# Fitting a nanobody to a mixed hydrophobic and charged surface

A surface that mixes nonpolar and charged side chains poses a chemical problem: a binder has to cover the nonpolar groups without cutting the charges off from water or a polar partner. The site considered here, on an acyl carrier protein from an uncultured Ruegeria species, sets a tryptophan and valines among arginine and aspartate side chains. All structures and outcomes below are computational predictions, not laboratory measurements.

Target sequence: MQLSDPKQKDKHAFAATPINKRNEKRTMTETMTHPTAEEIALFMRHELARQLNVNQAEIDQDTPFVDLGMSSRDAVTLVGQLEDKFCVHIEASAAWDHPTIKDMSAHLLSLVNSR

Starting nanobody (VHH): QVQLVESGGGLVQAGGSLRLSCAASGNISDISITGWYRQTPGSQRELVATIFINRKTNAGNTNYVDSVKGRFTISGDNAKNTVYLQMSSLKPEDTAVYYCNLYLFPSDPSDDGDYWGQGTQVTVSS

Computed backbone of the complex, before any changes:
Amino acid sequence: MQLSDPKQKDKHAFAATPINKRNEKRTMTETMTHPTAEEIALFMRHELARQLNVNQAEIDQDTPFVDLGMSSRDAVTLVGQLEDKFCVHIEASAAWDHPTIKDMSAHLLSLVNSR
Amino acid sequence: QVQLVESGGGLVQAGGSLRLSCAASGNISDISITGWYRQTPGSQRELVATIFINRKTNAGNTNYVDSVKGRFTISGDNAKNTVYLQMSSLKPEDTAVYYCNLYLFPSDPSDDGDYWGQGTQVTVSS
């Protein structure tokens, strides 16, 4: 009963939202301690689409973040969101060392599995 | 507060070189990220290159957009709090106003977190 994300909003899509969208939103807003690589990649795709204001379908897992137009602030924000979502510490330089969704997902999976 | 002073722009022939400088003054945190952006009239600023600097470890991790890889090099001089963009093999398509951006980490939650220079014009003639 604890915490829906108080970033506000949330309820306005609720009545008309299909069950799959409700489950997807819950997955995207709750911490996830045992993710698959696909779940990590999905989360990153969703967050990058929102941050960059682009369609999720336009975000390729192999395109470097810089070629997606990601700013320094966007990169640091993404790393912080990943730490919160998956309950791991990630070095601040990670988006520079693992510069695609595919690379970062593999890195995160290894961090999650080694804790 | 942080101020950024850009320099090194100008007019150069295609195939030529320029070095842009971005000198930061003020209290700079141990971790900072510098980006060079460029903009042509009627377009949004586009990222060119970034460098992640950790002054405690002397790390300087870089990334480049595909259109400048192999031609541009971003580097830092931490003693001077200055970041450079060495531009080589310049093309007319590189003509733009170049902006330096500095992001201090961690940033103030009530802040945009970014500092911008005023821009310097680079013009590459054919």

Numbering runs sequentially along each chain rather than by an antibody scheme.

In the starting model, binder Ile33 in CDR1, Phe52 in CDR2 and Asn61 in the framework surround target Trp96, to which binder Thr50 makes a hydrogen bond. Binder Leu47, Asn63 and Val65 cover target Val66. The binder's CDR3 loop meets target Arg73, Val76 and Ala92.

Each step edits the parent sequence, meaning the best nanobody so far, and is compared with it. Edits carry forward only when the variant comes out ahead.

## The CDR3 aromatics and binder Thr50

Step 1, Tyr103→Glu/Asp114→Ala, comes out far behind in the prediction. In the parent, binder Tyr103 lies against target Arg73 and Val76, while binder Asp114 only grazes that arginine. The variant cannot be placed reliably on the target. Glutamate might seem a natural partner for arginine, but it probably cannot replace a ring's packing surface. The effects of the two edits are not separated.

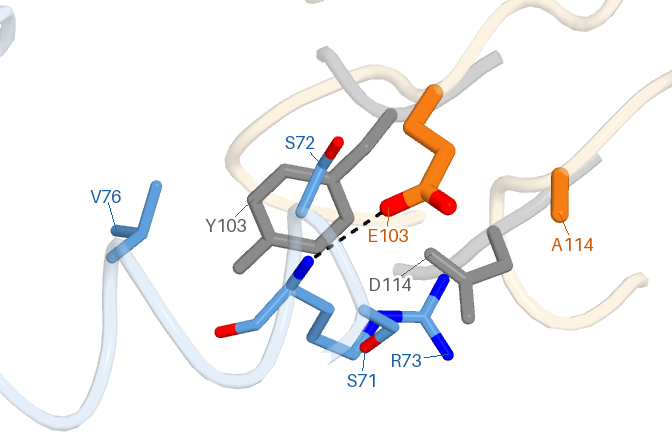
Tyr103→Glu/Asp114→Ala, with old side chains in gray, new ones in orange, and target Ser71, Ser72, Arg73 and Val76 in blue. In every panel, a dashed line is a polar contact in that particular model; the text counts only contacts that most of the models share.

Step 2, Ile33→Ser/Tyr103→Leu/Phe105→Arg, is strongly disfavored by the calculation. Besides losing the tyrosine ring, the binder gives up Ile33, which rests on target Ser72 and Trp96, and Phe105, which covers target Val76 and Ala92. No dependable complex emerges. Lost nonpolar packing is a plausible cause, though no single edit can be blamed.

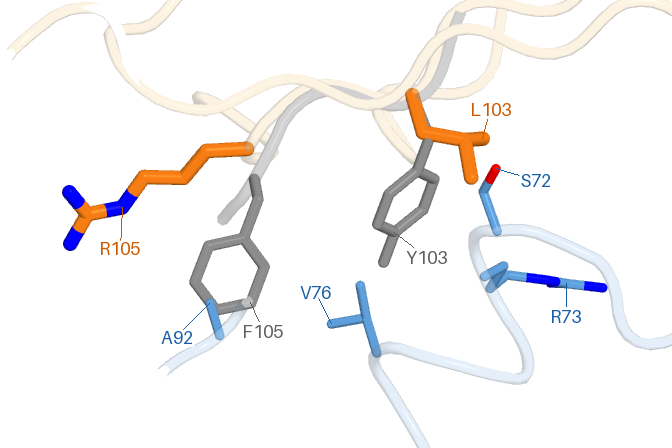
Tyr103→Leu/Phe105→Arg laid onto the parent's pose, with target Ser72, Arg73, Val76 and Ala92.

In step 3, Thr50→Leu/Tyr103→Glu is expected to reduce affinity greatly. Leucine lacks the hydroxyl of binder Thr50, the hydrogen-bonding partner of target Trp96, and glutamate again replaces the ring beside target Arg73 and Val76. Either loss could account for the variant's uncertain placement.

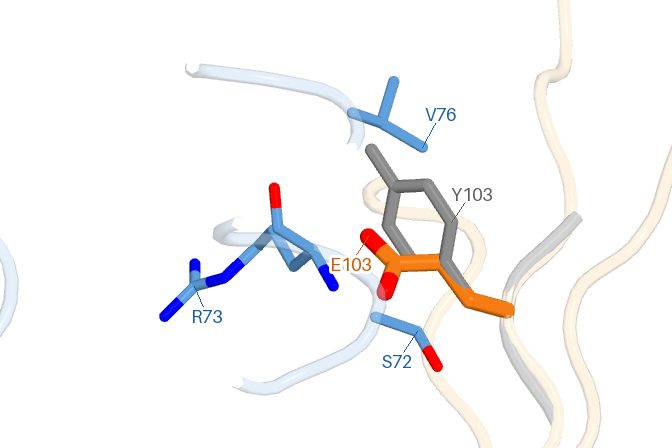
Tyr103→Glu laid onto the parent's pose, with target Ser72, Arg73 and Val76.

Step 4 makes the single edit Tyr103→Trp, which is far inferior by the score. The tyrosine's contacts with target Arg73 and Val76 give way to a model with no settled binding mode. Aromatic character alone is evidently not enough. The larger indole may not fit, or the tyrosine hydroxyl may matter.

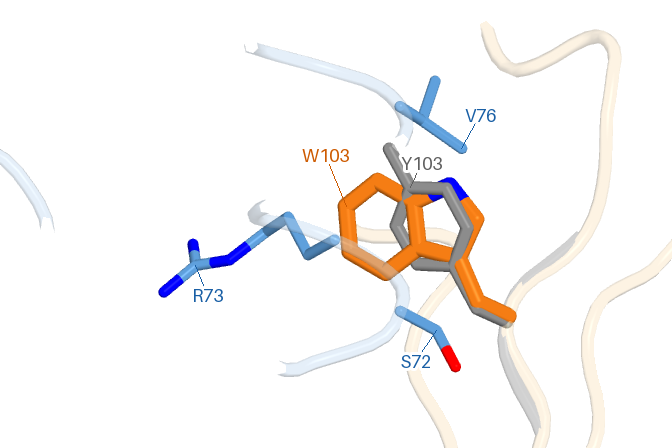
Tyr103→Trp laid onto the parent's pose, with target Ser72, Arg73 and Val76.

With Thr50→Ile, step 5 comes out behind in the prediction. Isoleucine keeps threonine's branched shape but has no side-chain group to hydrogen-bond with target Trp96, and the docking becomes uncertain. This suggests that a small polar residue suits the position. Tryptophan, though largely hydrophobic, has polar atoms in its ring and backbone.

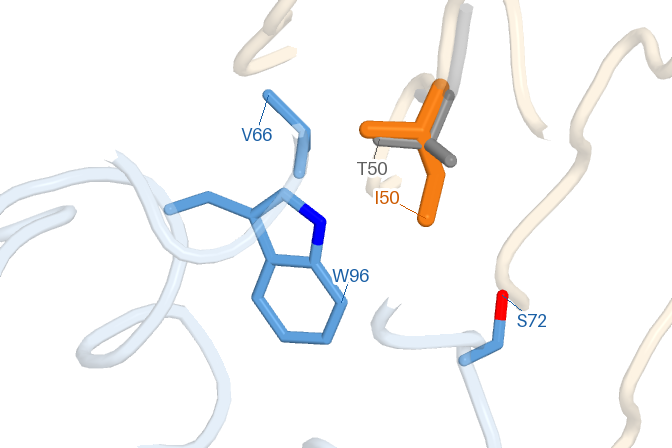
Thr50→Ile with target Val66, Ser72 and Trp96.

Step 6, Phe105→Ser, is favored by the calculation and becomes the parent sequence. The binder's phenylalanine lies against target Val76 and Ala92, whereas the serine has no persistent partner. Lost packing does not explain a gain. One possibility is that the bulky ring hinders the seating of neighboring residues.

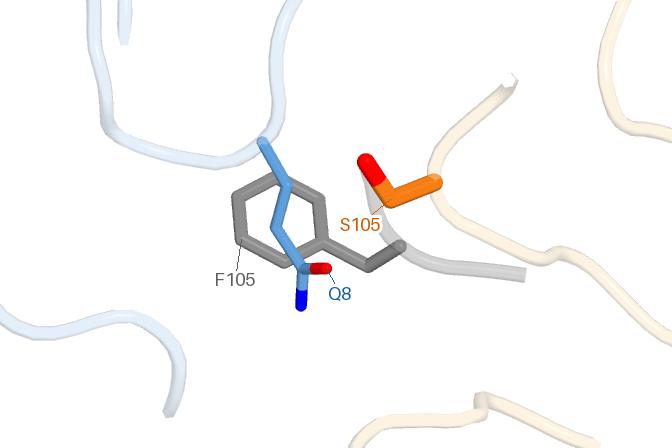
Phe105→Ser with target Gln8, the old binder laid onto the new pose.

## The CDR3 loop around target Arg73

The calculation for step 7, Asp112→Tyr/Asp114→Asn, puts the variant far behind. In the current parent, binder Asp112 has a backbone hydrogen bond with target Arg73, and binder Asp114 now forms a salt bridge with it. The variant has no trustworthy pose. Removing negative charge beside an arginine is a likely cost, although the added bulk of tyrosine could also contribute.

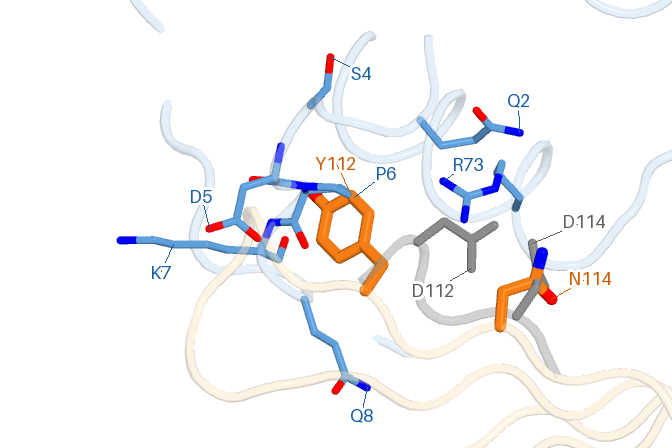
Asp112→Tyr/Asp114→Asn laid onto the parent's pose, with target residues including Asp5, Lys7, Gln8 and Arg73.

Step 8, Thr50→Ile/Pro109→Ala/Asp112→Pro, is expected to reduce affinity sharply. Binder Thr50 now both packs against and hydrogen-bonds to target Trp96, binder Pro109 has no regular partner, and binder Asp112 has its backbone bond with target Arg73. The edited nanobody finds no convincing placement. Thr50→Ile is already unfavorable alone in step 5, and moving a proline may further distort the loop.

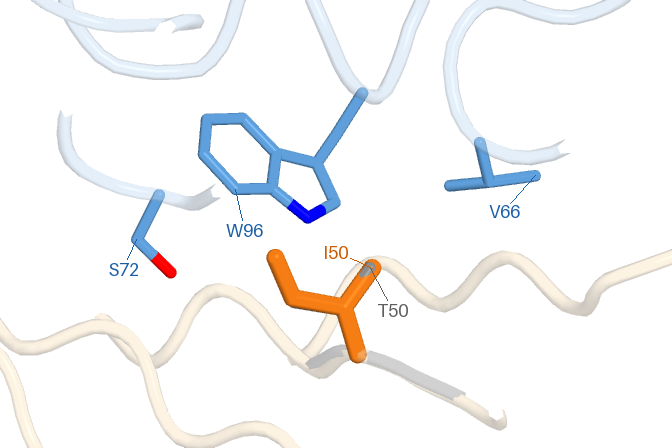
Thr50→Ile laid onto the parent's pose, with target Val66, Ser72 and Trp96.

Step 9, Ser107→Asp/Asp108→Asn, is superior by the score, and both edits enter the parent sequence. Neither position engages the target consistently, before or after, and the backbone hydrogen bond between binder Asp112 and target Arg73 disappears. The edits move a negative charge one place along the loop, but the contacts do not explain the gain.

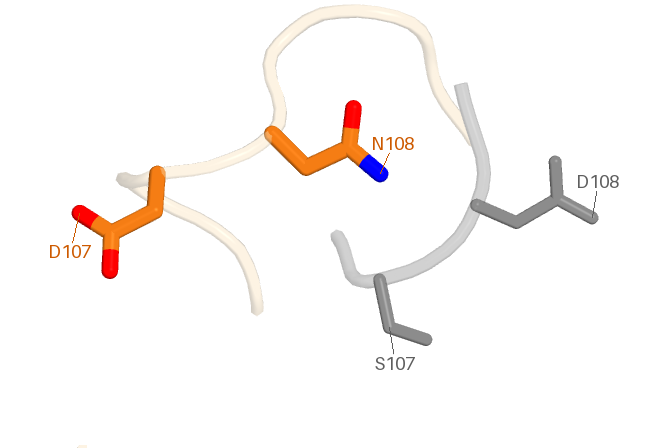
Ser107→Asp/Asp108→Asn, the old binder laid onto the new pose, with no target residue near enough to draw.

In step 10, Ser105→Leu/Pro106→Ser/Asp112→Tyr is heavily disfavored by the calculation. None of the replaced residues holds a lasting contact in the parent. The variant adopts a different pose, in which binder Leu105 just brushes target Val76 and Ala92 and the other new residues remain unengaged. Altered loop shape or charge may be responsible. Asp112→Tyr also appears in step 7, but in neither case alone.

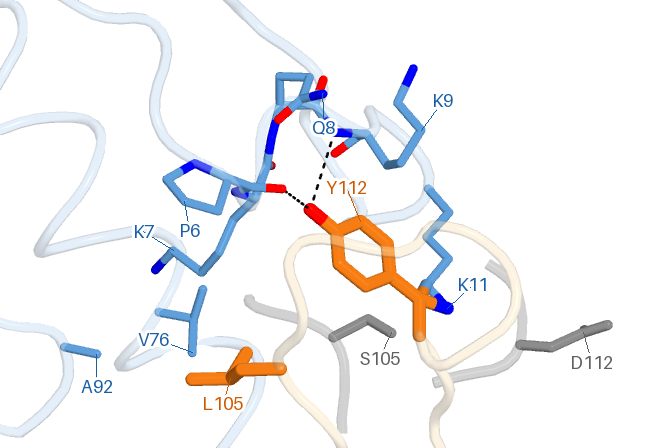
Ser105→Leu/Asp112→Tyr with target residues including Lys7, Gln8, Val76 and Ala92, the old binder laid onto the new pose.

Step 11, Asp107→Ser/Asn108→Asp/Asp111→Gly, is inferior by the score. It reverses step 9 and removes the glancing contact of binder Asp111 with target Arg73. Elsewhere, packing against target Trp96 passes from binder Thr50 to binder Asn63. The reversal, the lost charge or glycine's flexibility could each contribute.

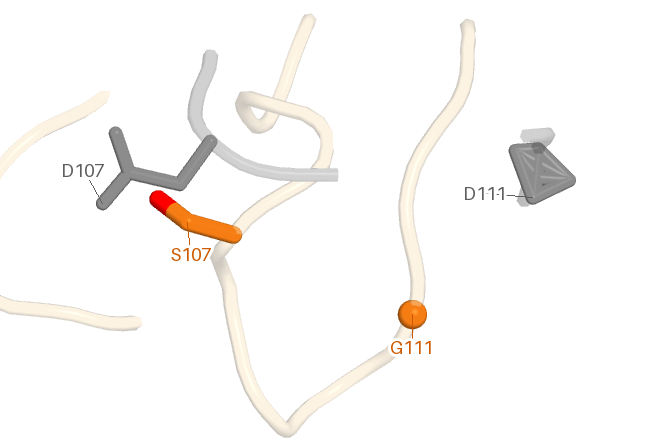
Asp107→Ser/Asp111→Gly, the old binder laid onto the new pose, with no target residue near enough to draw.

Step 12, Ser105→Leu alone, is expected to enhance affinity and joins the parent sequence. Where serine has no stable contact, leucine settles against target Val76. It may supply nonpolar surface while fitting more easily than the original phenylalanine. The result also suggests that the loss in step 10 comes from the accompanying edits or from the combination.

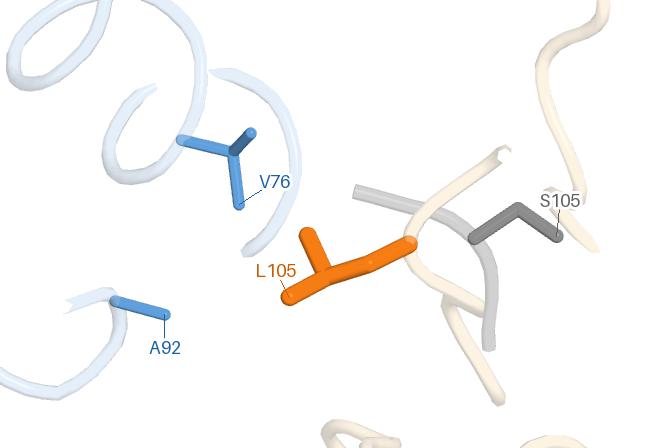
Ser105→Leu with target Val76 and Ala92.

## CDR2 against target Trp96

Step 13, Phe52→Trp, falls far behind in the prediction. Binder Phe52 lies across target Ala92, Ser93 and Trp96, and with tryptophan there the complex is no longer well defined. The likely reading is that this space accommodates a phenyl ring but not the wider indole.

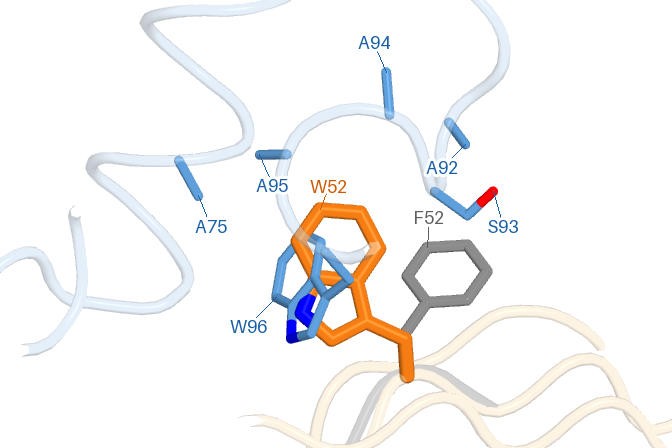
Phe52→Trp laid onto the parent's pose, with target residues including Ala92, Ser93 and Trp96.

Step 14, Gly35→Ser/Thr50→Glu/Phe52→His, is much inferior by the score. Binder Gly35 has no sustained contact, but binder Thr50 and Phe52 both meet target Trp96. The variant cannot be docked with confidence. A charge and a more polar ring probably suit that tryptophan poorly, though the serine's share is unknown.

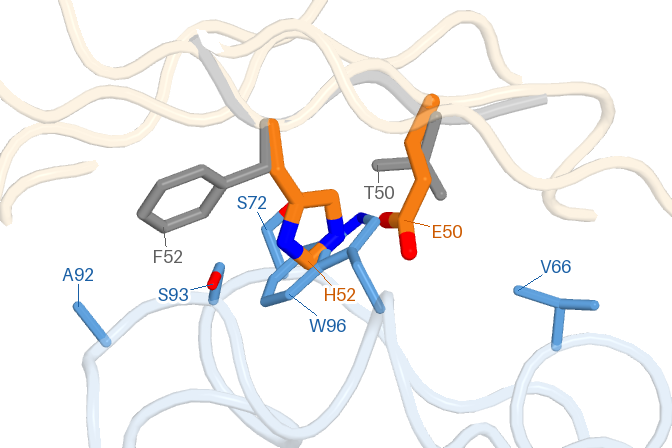
Thr50→Glu/Phe52→His laid onto the parent's pose, with target Val66, Ser72, Ala92, Ser93 and Trp96.

## The edges of the binding loops

Step 15, Ile31→Leu/Asn54→Asp/Pro106→Gly, comes out ahead in the prediction and becomes the parent sequence. None of the old residues touches the target consistently. Now binder Leu31 grazes target Asn20 and Ala92, binder Gly106 grazes target Arg22, and binder Asp54 stays unengaged.

The pose also shifts. Binder Pro109 gains packing against target Glu24, and binder Asp112, which by now has a salt bridge to target Arg73, switches to target Arg22. Binder Leu105 loses its packing against target Val76. The gain may reflect closer engagement of the target loop around Arg22, but it cannot be assigned to any one edit.

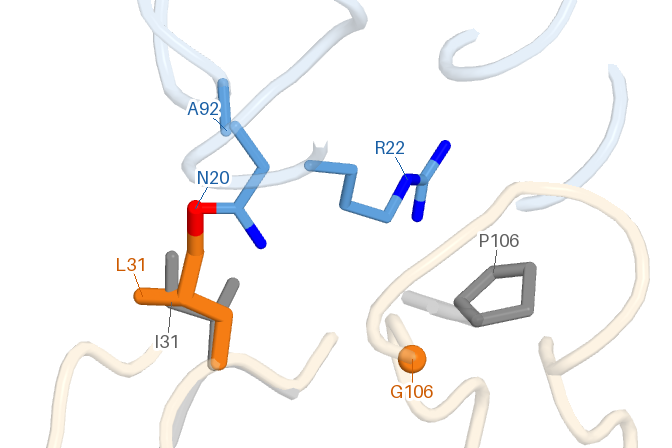
Ile31→Leu/Pro106→Gly with target Asn20, Arg22 and Ala92, the old binder laid onto the new pose.

Step 16, Pro109→Ala, is about level in the prediction, so the parent sequence keeps its proline. That ring rests against target Arg22 and Glu24. With alanine, the pose shifts and a hydrogen bond links its backbone to that of target Arg22. One interaction appears to compensate for the other.

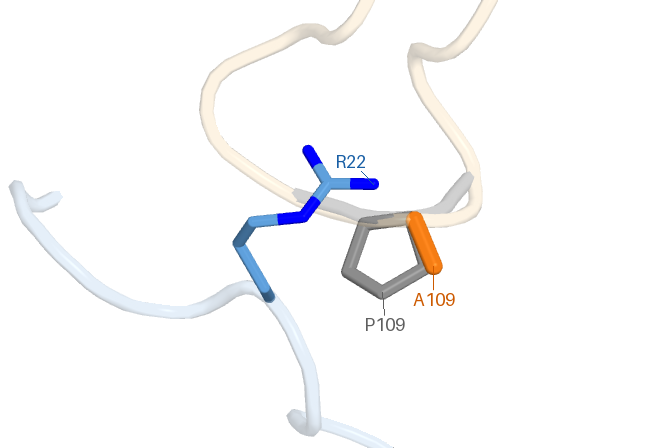
Pro109→Ala with target Arg22, the old binder laid onto the new pose.

## The whole interface

The best design is that of step 15, which differs from the start by Ile31→Leu/Asn54→Asp/Phe105→Leu/Pro106→Gly/Ser107→Asp/Asp108→Asn. It comes out far ahead of the starting nanobody in the prediction, and its interface is modelled with confidence.

Final sequence: QVQLVESGGGLVQAGGSLRLSCAASGNISDLSITGWYRQTPGSQRELVATIFIDRKTNAGNTNYVDSVKGRFTISGDNAKNTVYLQMSSLKPEDTAVYYCNLYLLGDNPSDDGDYWGQGTQVTVSS

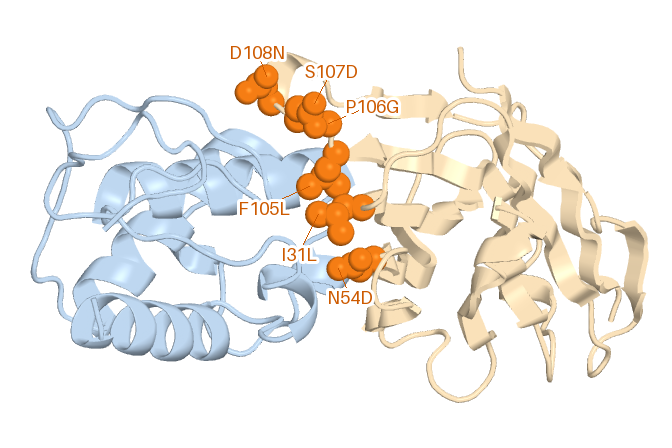
The final complex, with the target in pale blue, the binder in pale orange, and side chains that differ from the start as orange spheres.

The predictions favor a close fit around target Trp96, with binder Ile33 supplying an aliphatic side chain, Thr50 a small hydroxyl-bearing one and Phe52 a phenyl ring. The framework contributes as well, although no step tests it. Binder Asn61 hydrogen-bonds to target Asp97, binder Asn63 to the backbone of target Trp96, and binder Asp66 has a backbone hydrogen bond with target Asp67. Binder Leu47, Asn63 and Val65 cover target Val66.

In CDR3, the predictions favor tyrosine at binder position 103, against target Ser72, Arg73 and Val76. They also favor keeping binder Asp112 and Asp114, which pair with target Arg22 and Arg73 respectively, though these acids are only edited alongside other changes. Leucine is preferred at binder position 105, even though its packing does not persist in the final pose, and position 109 accepts proline or alanine.

The calculations argue against enlarging binder Phe52 or Tyr103 to tryptophan, replacing Thr50 with a larger nonpolar residue and, less certainly, removing acidic residues from CDR3. Overall, they favor keeping the ring sizes and hydrogen bonds at the center, matching the target's arginines with carboxylates, and seeking gains in the surrounding loop positions.